Fitting a minibinder to a Zn-ribbon OB-fold protein

The chemical problem at this site was its mixed surface: exposed strand backbone and hydrophobic side chains lay beside charged loops, and one small binder had to suit them all. The target was a Zn-ribbon domain-containing OB-fold protein from Chloroflexota, possibly just one domain of it, and the binder had 67 residues. All structures and all verdicts on binding were computed, not measured.

Target sequence: MATSNEFTVGAFQGFIDQRKLVGSRCGQCGALFVPPRALCHKCQGTQMNLEELSGRGTLAGFTSISIVPSAMAQEGYGRDKPYLTGVVALAEGPHIAARLADMDASKPQEVKIGTSLQAAFQDTEHEGQRRVVLTFGPAAQRKSRR

Starting binder: QEVKFYHSNMTLEQILELIDSMPAMPPEEAPMLIPFIKHALRQLGYSEETIEKVVEMIREKYPEYFQ

In silico complex, binder last:
């Protein structure tokens, strides 16, 4: 029952760095997990297969935050640029948390639950180091990239 | 802090999936999801005692979020 290196938080970030959203699917019962798991929590199977996901989903919920920790303030978030954290219902089934992008956080009433979302991978800098961050934004604003 | 919550109905199973997905966010951002999780559990009618037990589960799973 050793855990594979591919089923760690570090490995998941490594996939994000490669601009991939990866989950694991149980070969026994078909349950899908994000981030990837080495053990299926539905059937206790250990035949877990990595699967790249489409990045498509819908907005299931969000939080608008105007007073942010200092790390977020260094990225420019604050009262003039509130931070949105979202809950995305992935097309493949699981709900996940992610930063939302390309939405007007100052007008949260105009952010629509059920909006079609697409994953994107945003280059950022954190503590002097480059880092890729997974975001989700409205699919209509990202259709030109296809 | 001004925090506003906007969501559709979520089942308990979906909230547990959300907790499992917290590492998809940078670790300095992930803790900001905890108030959302508590709010969602309250909407399902869980007691504050039960909500505290869920927060303790999150603390055990991700102690780094409570530094």
């Amino acid at each position: 029952m050793a855990t594979s290196n591919e089923f760690t938080v570090g490995a998941f970030q490594g996939f994000i760095d490669q601009r991939k959203l990866v989950g694991s699917r149980c070969g026994q019962c078909g349950a899908l997990f994000v981030p990837p798991r080495a053990l299926c929590h539905k059937c206790q199977g250990t035949q877990m297969n990595l699967e790249e996901l489409s990045g498509r989903g819908t907005l299931a919920g969000f939080t608008s935050i105007s007073i942010v920790p200092s790390a977020m303030a260094q990225e420019g978030y604050g009262r003039d640029k509130p931070y949105l954290t979202g809950v995305v219902a992935l097309a493949e089934g699981p709900h996940i948390a992610a930063r939302l992008a390309d939405m007007d956080a100052s007008k949260p009433q105009e952010v629509k639950i059920g909006t079609s979302l697409q994953a994107a991978f945003q280059d950022t800098e954190h503590e002097g180091q480059r880092r890729v961050v997974l975001t989700f934004g409205p699919a209509a604003q990202r259709k030109s990239r296809r | 802090q001004e925090v506003k919550f906007y969501h559709s109905n979520m089942t308990l199973e979906q909230i547990l999936e959300l907790i499992d997905s917290m590492p998809a966010m940078p670790p300095e951002e992930a803790p900001m999801l905890i108030p959302f999780i508590k709010h969602a559990l309250r909407q399902l009618g869980y007691s504050e005692e039960t909500i505290e037990k869920v927060v303790e589960m999150i603390r055990e799973k991700y102690p780094e979020y409570f530094q």

Each design was made from the best one so far, called the parent sequence.

The first design combined M to K at position 10 with E to G at position 29. Its predicted binding was far worse than the parent's. Binder M10, in a loop, had rested on target V87 and H95, while E29 in helix 2 had hydrogen bonded to target Y83 and formed a salt bridge with R99. The variant could not be placed reliably, so either substitution, or both, may have been responsible.

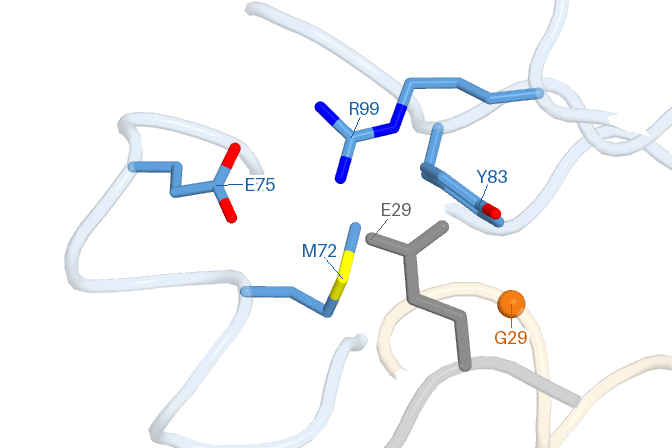
E to G at position 29, overlaid on the parent's pose near target M72, E75, Y83 and R99, with the old side chain gray, the new one orange and target residues blue. The close-ups each come from a single predicted structure, whose polar contacts are dashed; the description keeps to bonds found in a majority of the models.

F to I at position 36 lowered the predicted affinity. In helix 2, the ring had covered target G61 and V87, whereas isoleucine met T63 and T85. A flat ring probably suits the space over a glycine better than a branched chain does.

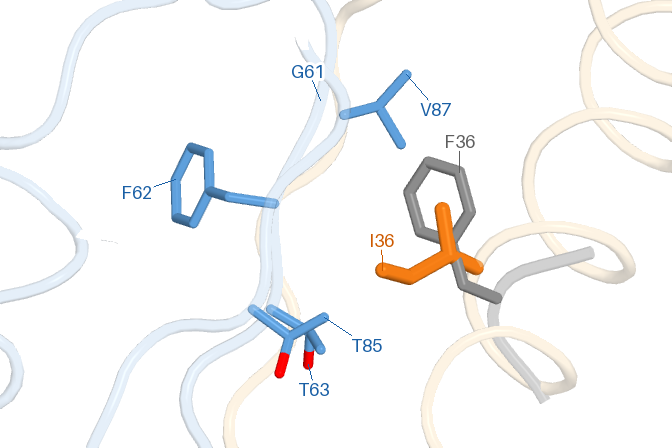
F to I at position 36, with target G61, F62, T63, T85 and V87.

With P to M at position 23, the modelled complex weakened. Proline in helix 1 had leaned on target V9, which methionine only grazed despite its length. Binder L18 and M25 also lost contacts, suggesting that the surrounding segment had shifted.

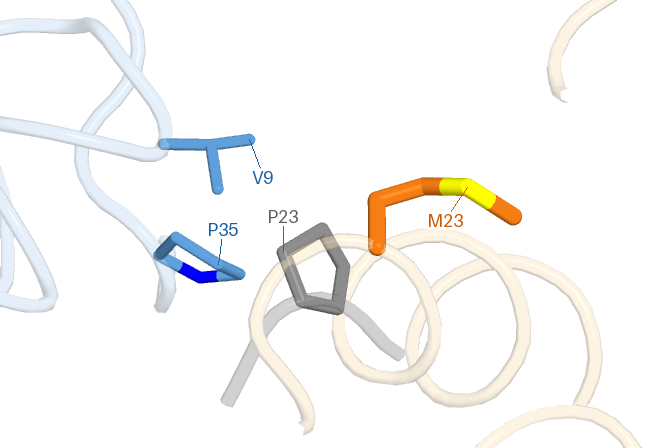
P to M at position 23, with target V9 and P35.

Q to N at position 1, together with E to D at position 29, left predicted binding about the same. The binder's first residue still touched target I67. Aspartate gave up target M72 but kept the Y83 hydrogen bond and R99 salt bridge, and no longer crowded the negative E75. The shorter acid apparently sufficed.

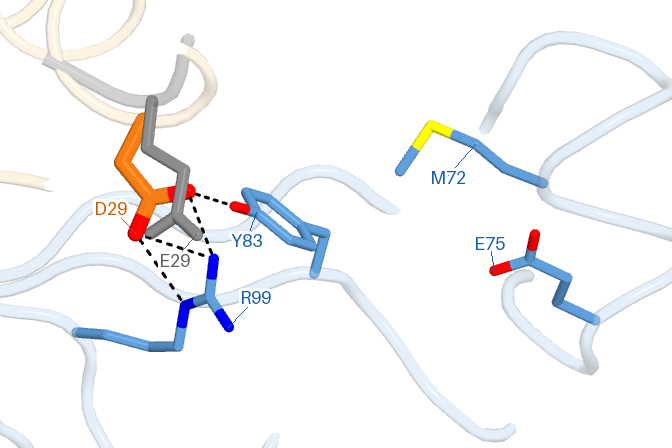
E to D at position 29, with target M72, E75, Y83 and R99.

The binder bearing Q to V at position 1 and M to F at position 10 was expected to hold about as tightly as the parent. Valine hardly reached target I67. Phenylalanine retained target V87 and H95 and added A60, so a ring fitted there, with no net benefit for the pair.

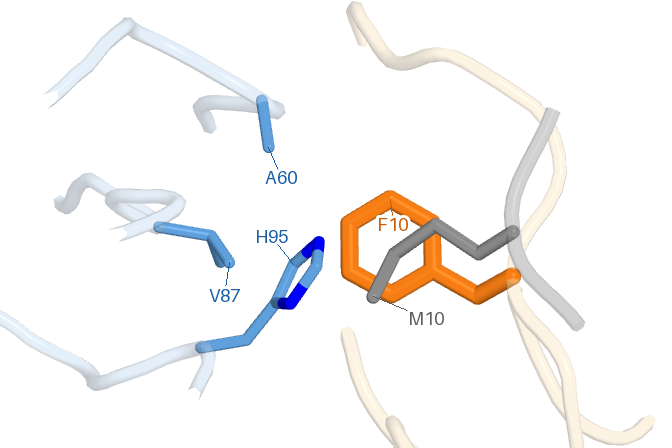
M to F at position 10, with target A60, V87 and H95.

K to R at position 53 was judged equivalent in computed binding. Neither side chain at this helix 3 position made lasting contact with the target.

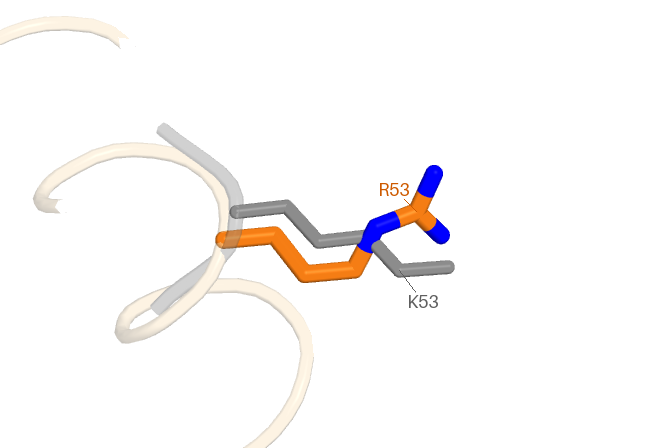
K to R at position 53, with no target residue close enough to draw.

L to V at position 18, paired with E to D at position 29, raised the predicted affinity and was carried forward. In helix 1, valine kept target V87 and A97 and traded I96 for H95. Binder D29 held its bridge to target R99, and E28 gained one too. Since aspartate had appeared in a neutral design earlier, valine may have made the difference, but it was never tested alone.

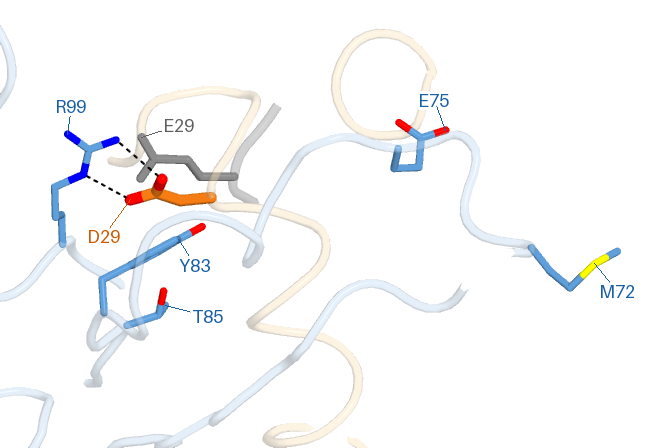
E to D at position 29, with target M72, E75, Y83, T85 and R99.

With M to F at position 32, the modelled complex stayed about as strong as the new parent's. This helix 2 residue kept target I65 and exchanged Y83 for P69. Binder P26 and E28 gained contacts while V3 and L33 lost some, perhaps cancelling out. It was not kept.

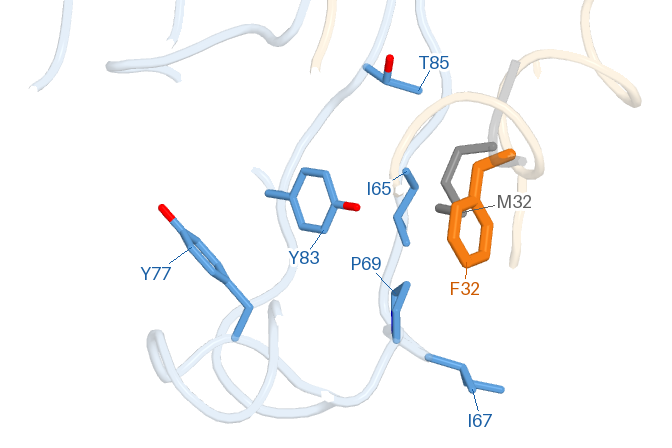
M to F at position 32, with target I65, P69 and Y83 among the neighbours.

P to Q at position 23 plus E to T at position 28 impaired predicted binding. Glutamine retained proline's contacts with target V9 and P35. Threonine, in helix 2, touched target M72 but forfeited the salt bridges to R99 and R131. That lost charge was a plausible cause, though removing proline could also have contributed.

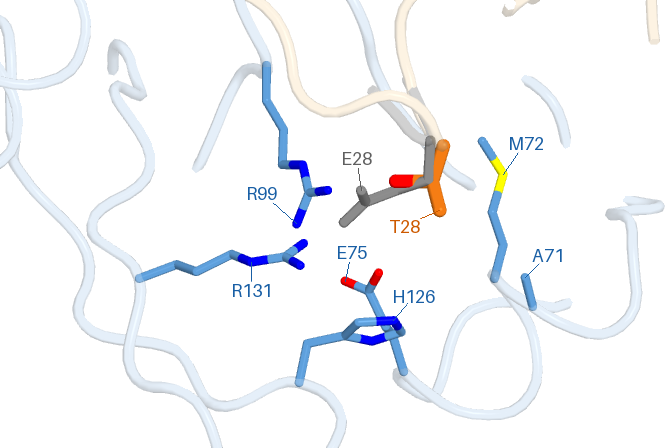
E to T at position 28, with target M72, R99 and R131 among the neighbours.

The binder carrying S to D at position 21 and E to L at position 28 was expected to engage less tightly than the parent. Serine in helix 1 had sat against target I96 and hydrogen bonded to the A97 backbone, while aspartate turned to P35 and R37. Leucine met target A71 and M72 but could not pair with the arginines. The new R37 salt bridge apparently did not repay these losses, which included binder E17's bond to the target H95 backbone.

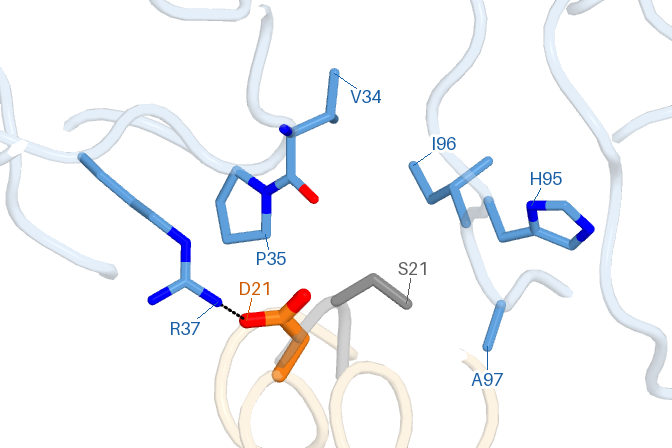
S to D at position 21, with target P35, R37, I96 and A97 among the neighbours.

S to K at position 8 with L to M at position 33 was judged to bind better in the model, and became the parent sequence. Lysine, in the opening loop, preserved the backbone pairing with target A60, lay along A60 and H95, and hydrogen bonded to H95. Methionine in helix 2 kept target A97 and extended to T85 and G86. Both flexible chains covered more surface, so either could have helped.

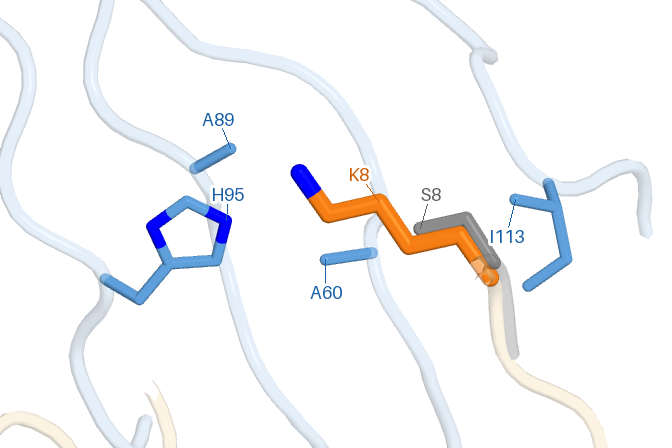
S to K at position 8, with target A60, A89, H95 and I113.

M to F at position 32, tried on this parent, raised the predicted affinity and was kept. Methionine had now been touching target I65 and M72, and the ring again settled on I65 and P69. The contacts did not clearly explain the different outcome, but the parent had since acquired K8 and M33, so the ring's value seemed to depend on its background.

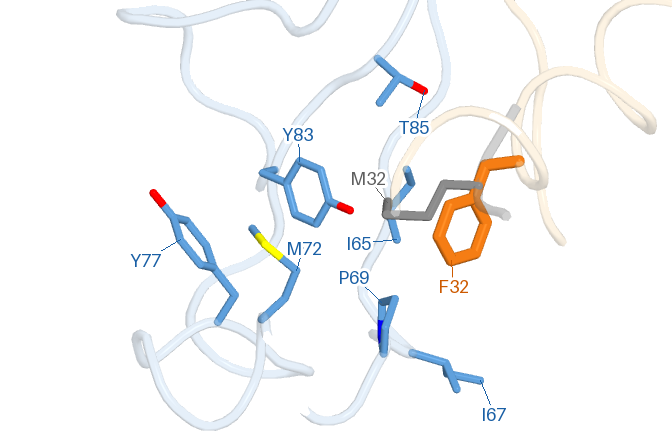
M to F at position 32, with target I65, P69 and M72 among the neighbours.

With Q to N at position 1 and Q to E at position 14, the modelled complex held about as well as before. The binder's tip lost only a glancing contact with target R79. Glutamate in helix 1 rested on target H95 as glutamine had, suggesting that charge mattered little there.

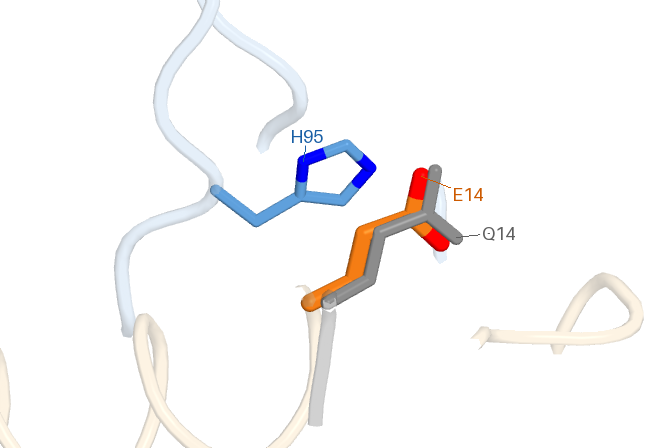
Q to E at position 14, with target H95.

F to L at position 36 impaired predicted binding. Leucine kept target G61 and F62 but missed V87. Isoleucine had also lost V87, which suggested that the ring was needed to span both strands.

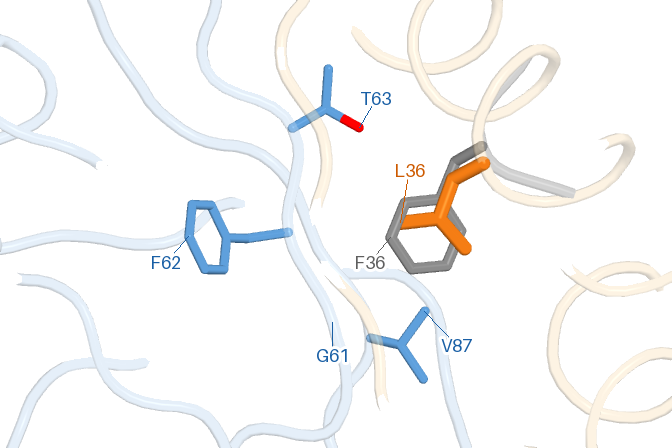
F to L at position 36, with target G61, F62, T63 and V87.

The binder bearing P to A at position 23 was expected to engage less tightly. Proline had only brushed target V9 and P35, and alanine still brushed V9, but binder D20 lost its backbone bond to target R37 and P26 left R99. With large and small replacements both faring worse, proline's rigidity probably mattered more than its contacts.

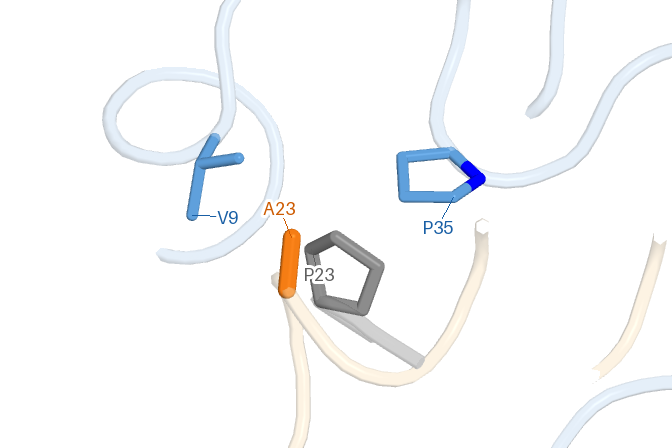
P to A at position 23, with target V9 and P35.

Q to N at position 1 with T to S at position 11 was judged equivalent in computed binding. Neither new loop residue held on to the target, and only the faint touch on its R79 disappeared.

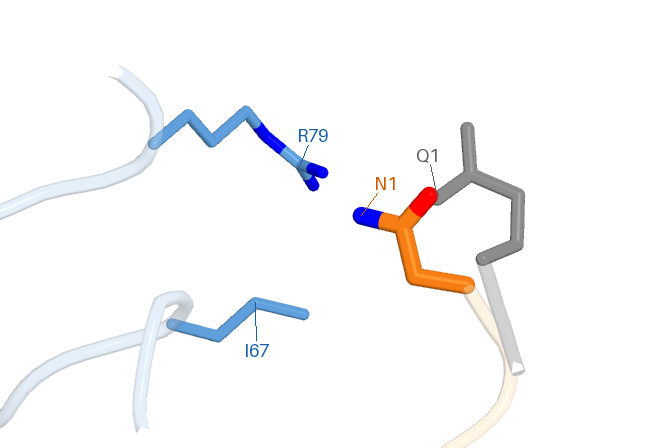
Q to N at position 1, with target I67 and R79.

The best design overall carried K8, V18, D29, F32 and M33. Its predicted binding was far better than the start's, with a confidently modelled interface.

Final binder: QEVKFYHKNMTLEQILEVIDSMPAMPPEDAPFMIPFIKHALRQLGYSEETIEKVVEMIREKYPEYFQ

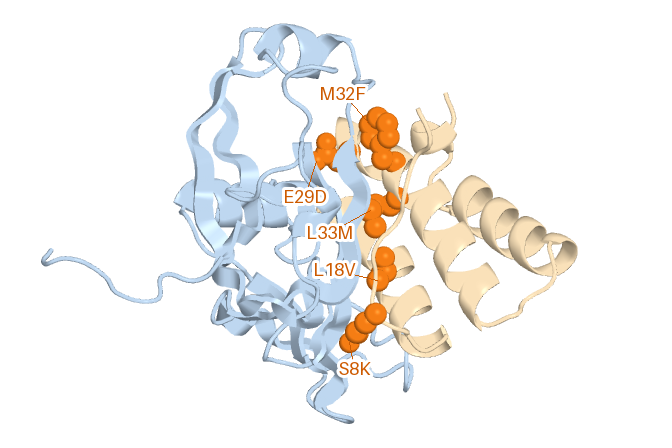
The final complex, target pale blue and binder pale orange, with side chains that differ from the start as orange spheres.

The predictions favored a binder whose Y6 and K8 paired backbones with target F62 and A60, and whose hydrophobic residues covered the strands: V18 on target V87 and H95, M33 on G86 and A97, and an aromatic ring at 36 across G61 and V87. A ring at 32, against target I65 and P69, helped once K8 and M33 were present. The predictions also favored acids at binder 28 and 29 facing target R99 and R131, serine at 21 for the A97 backbone, and proline at 23. Binder positions 1, 11, 14 and 53 tolerated the substitutions tried. The changes to avoid were aliphatic replacements at 36 and losing the proline at 23, and, on evidence from paired substitutions only, removing either acid, putting lysine at 10 or putting aspartate at 21.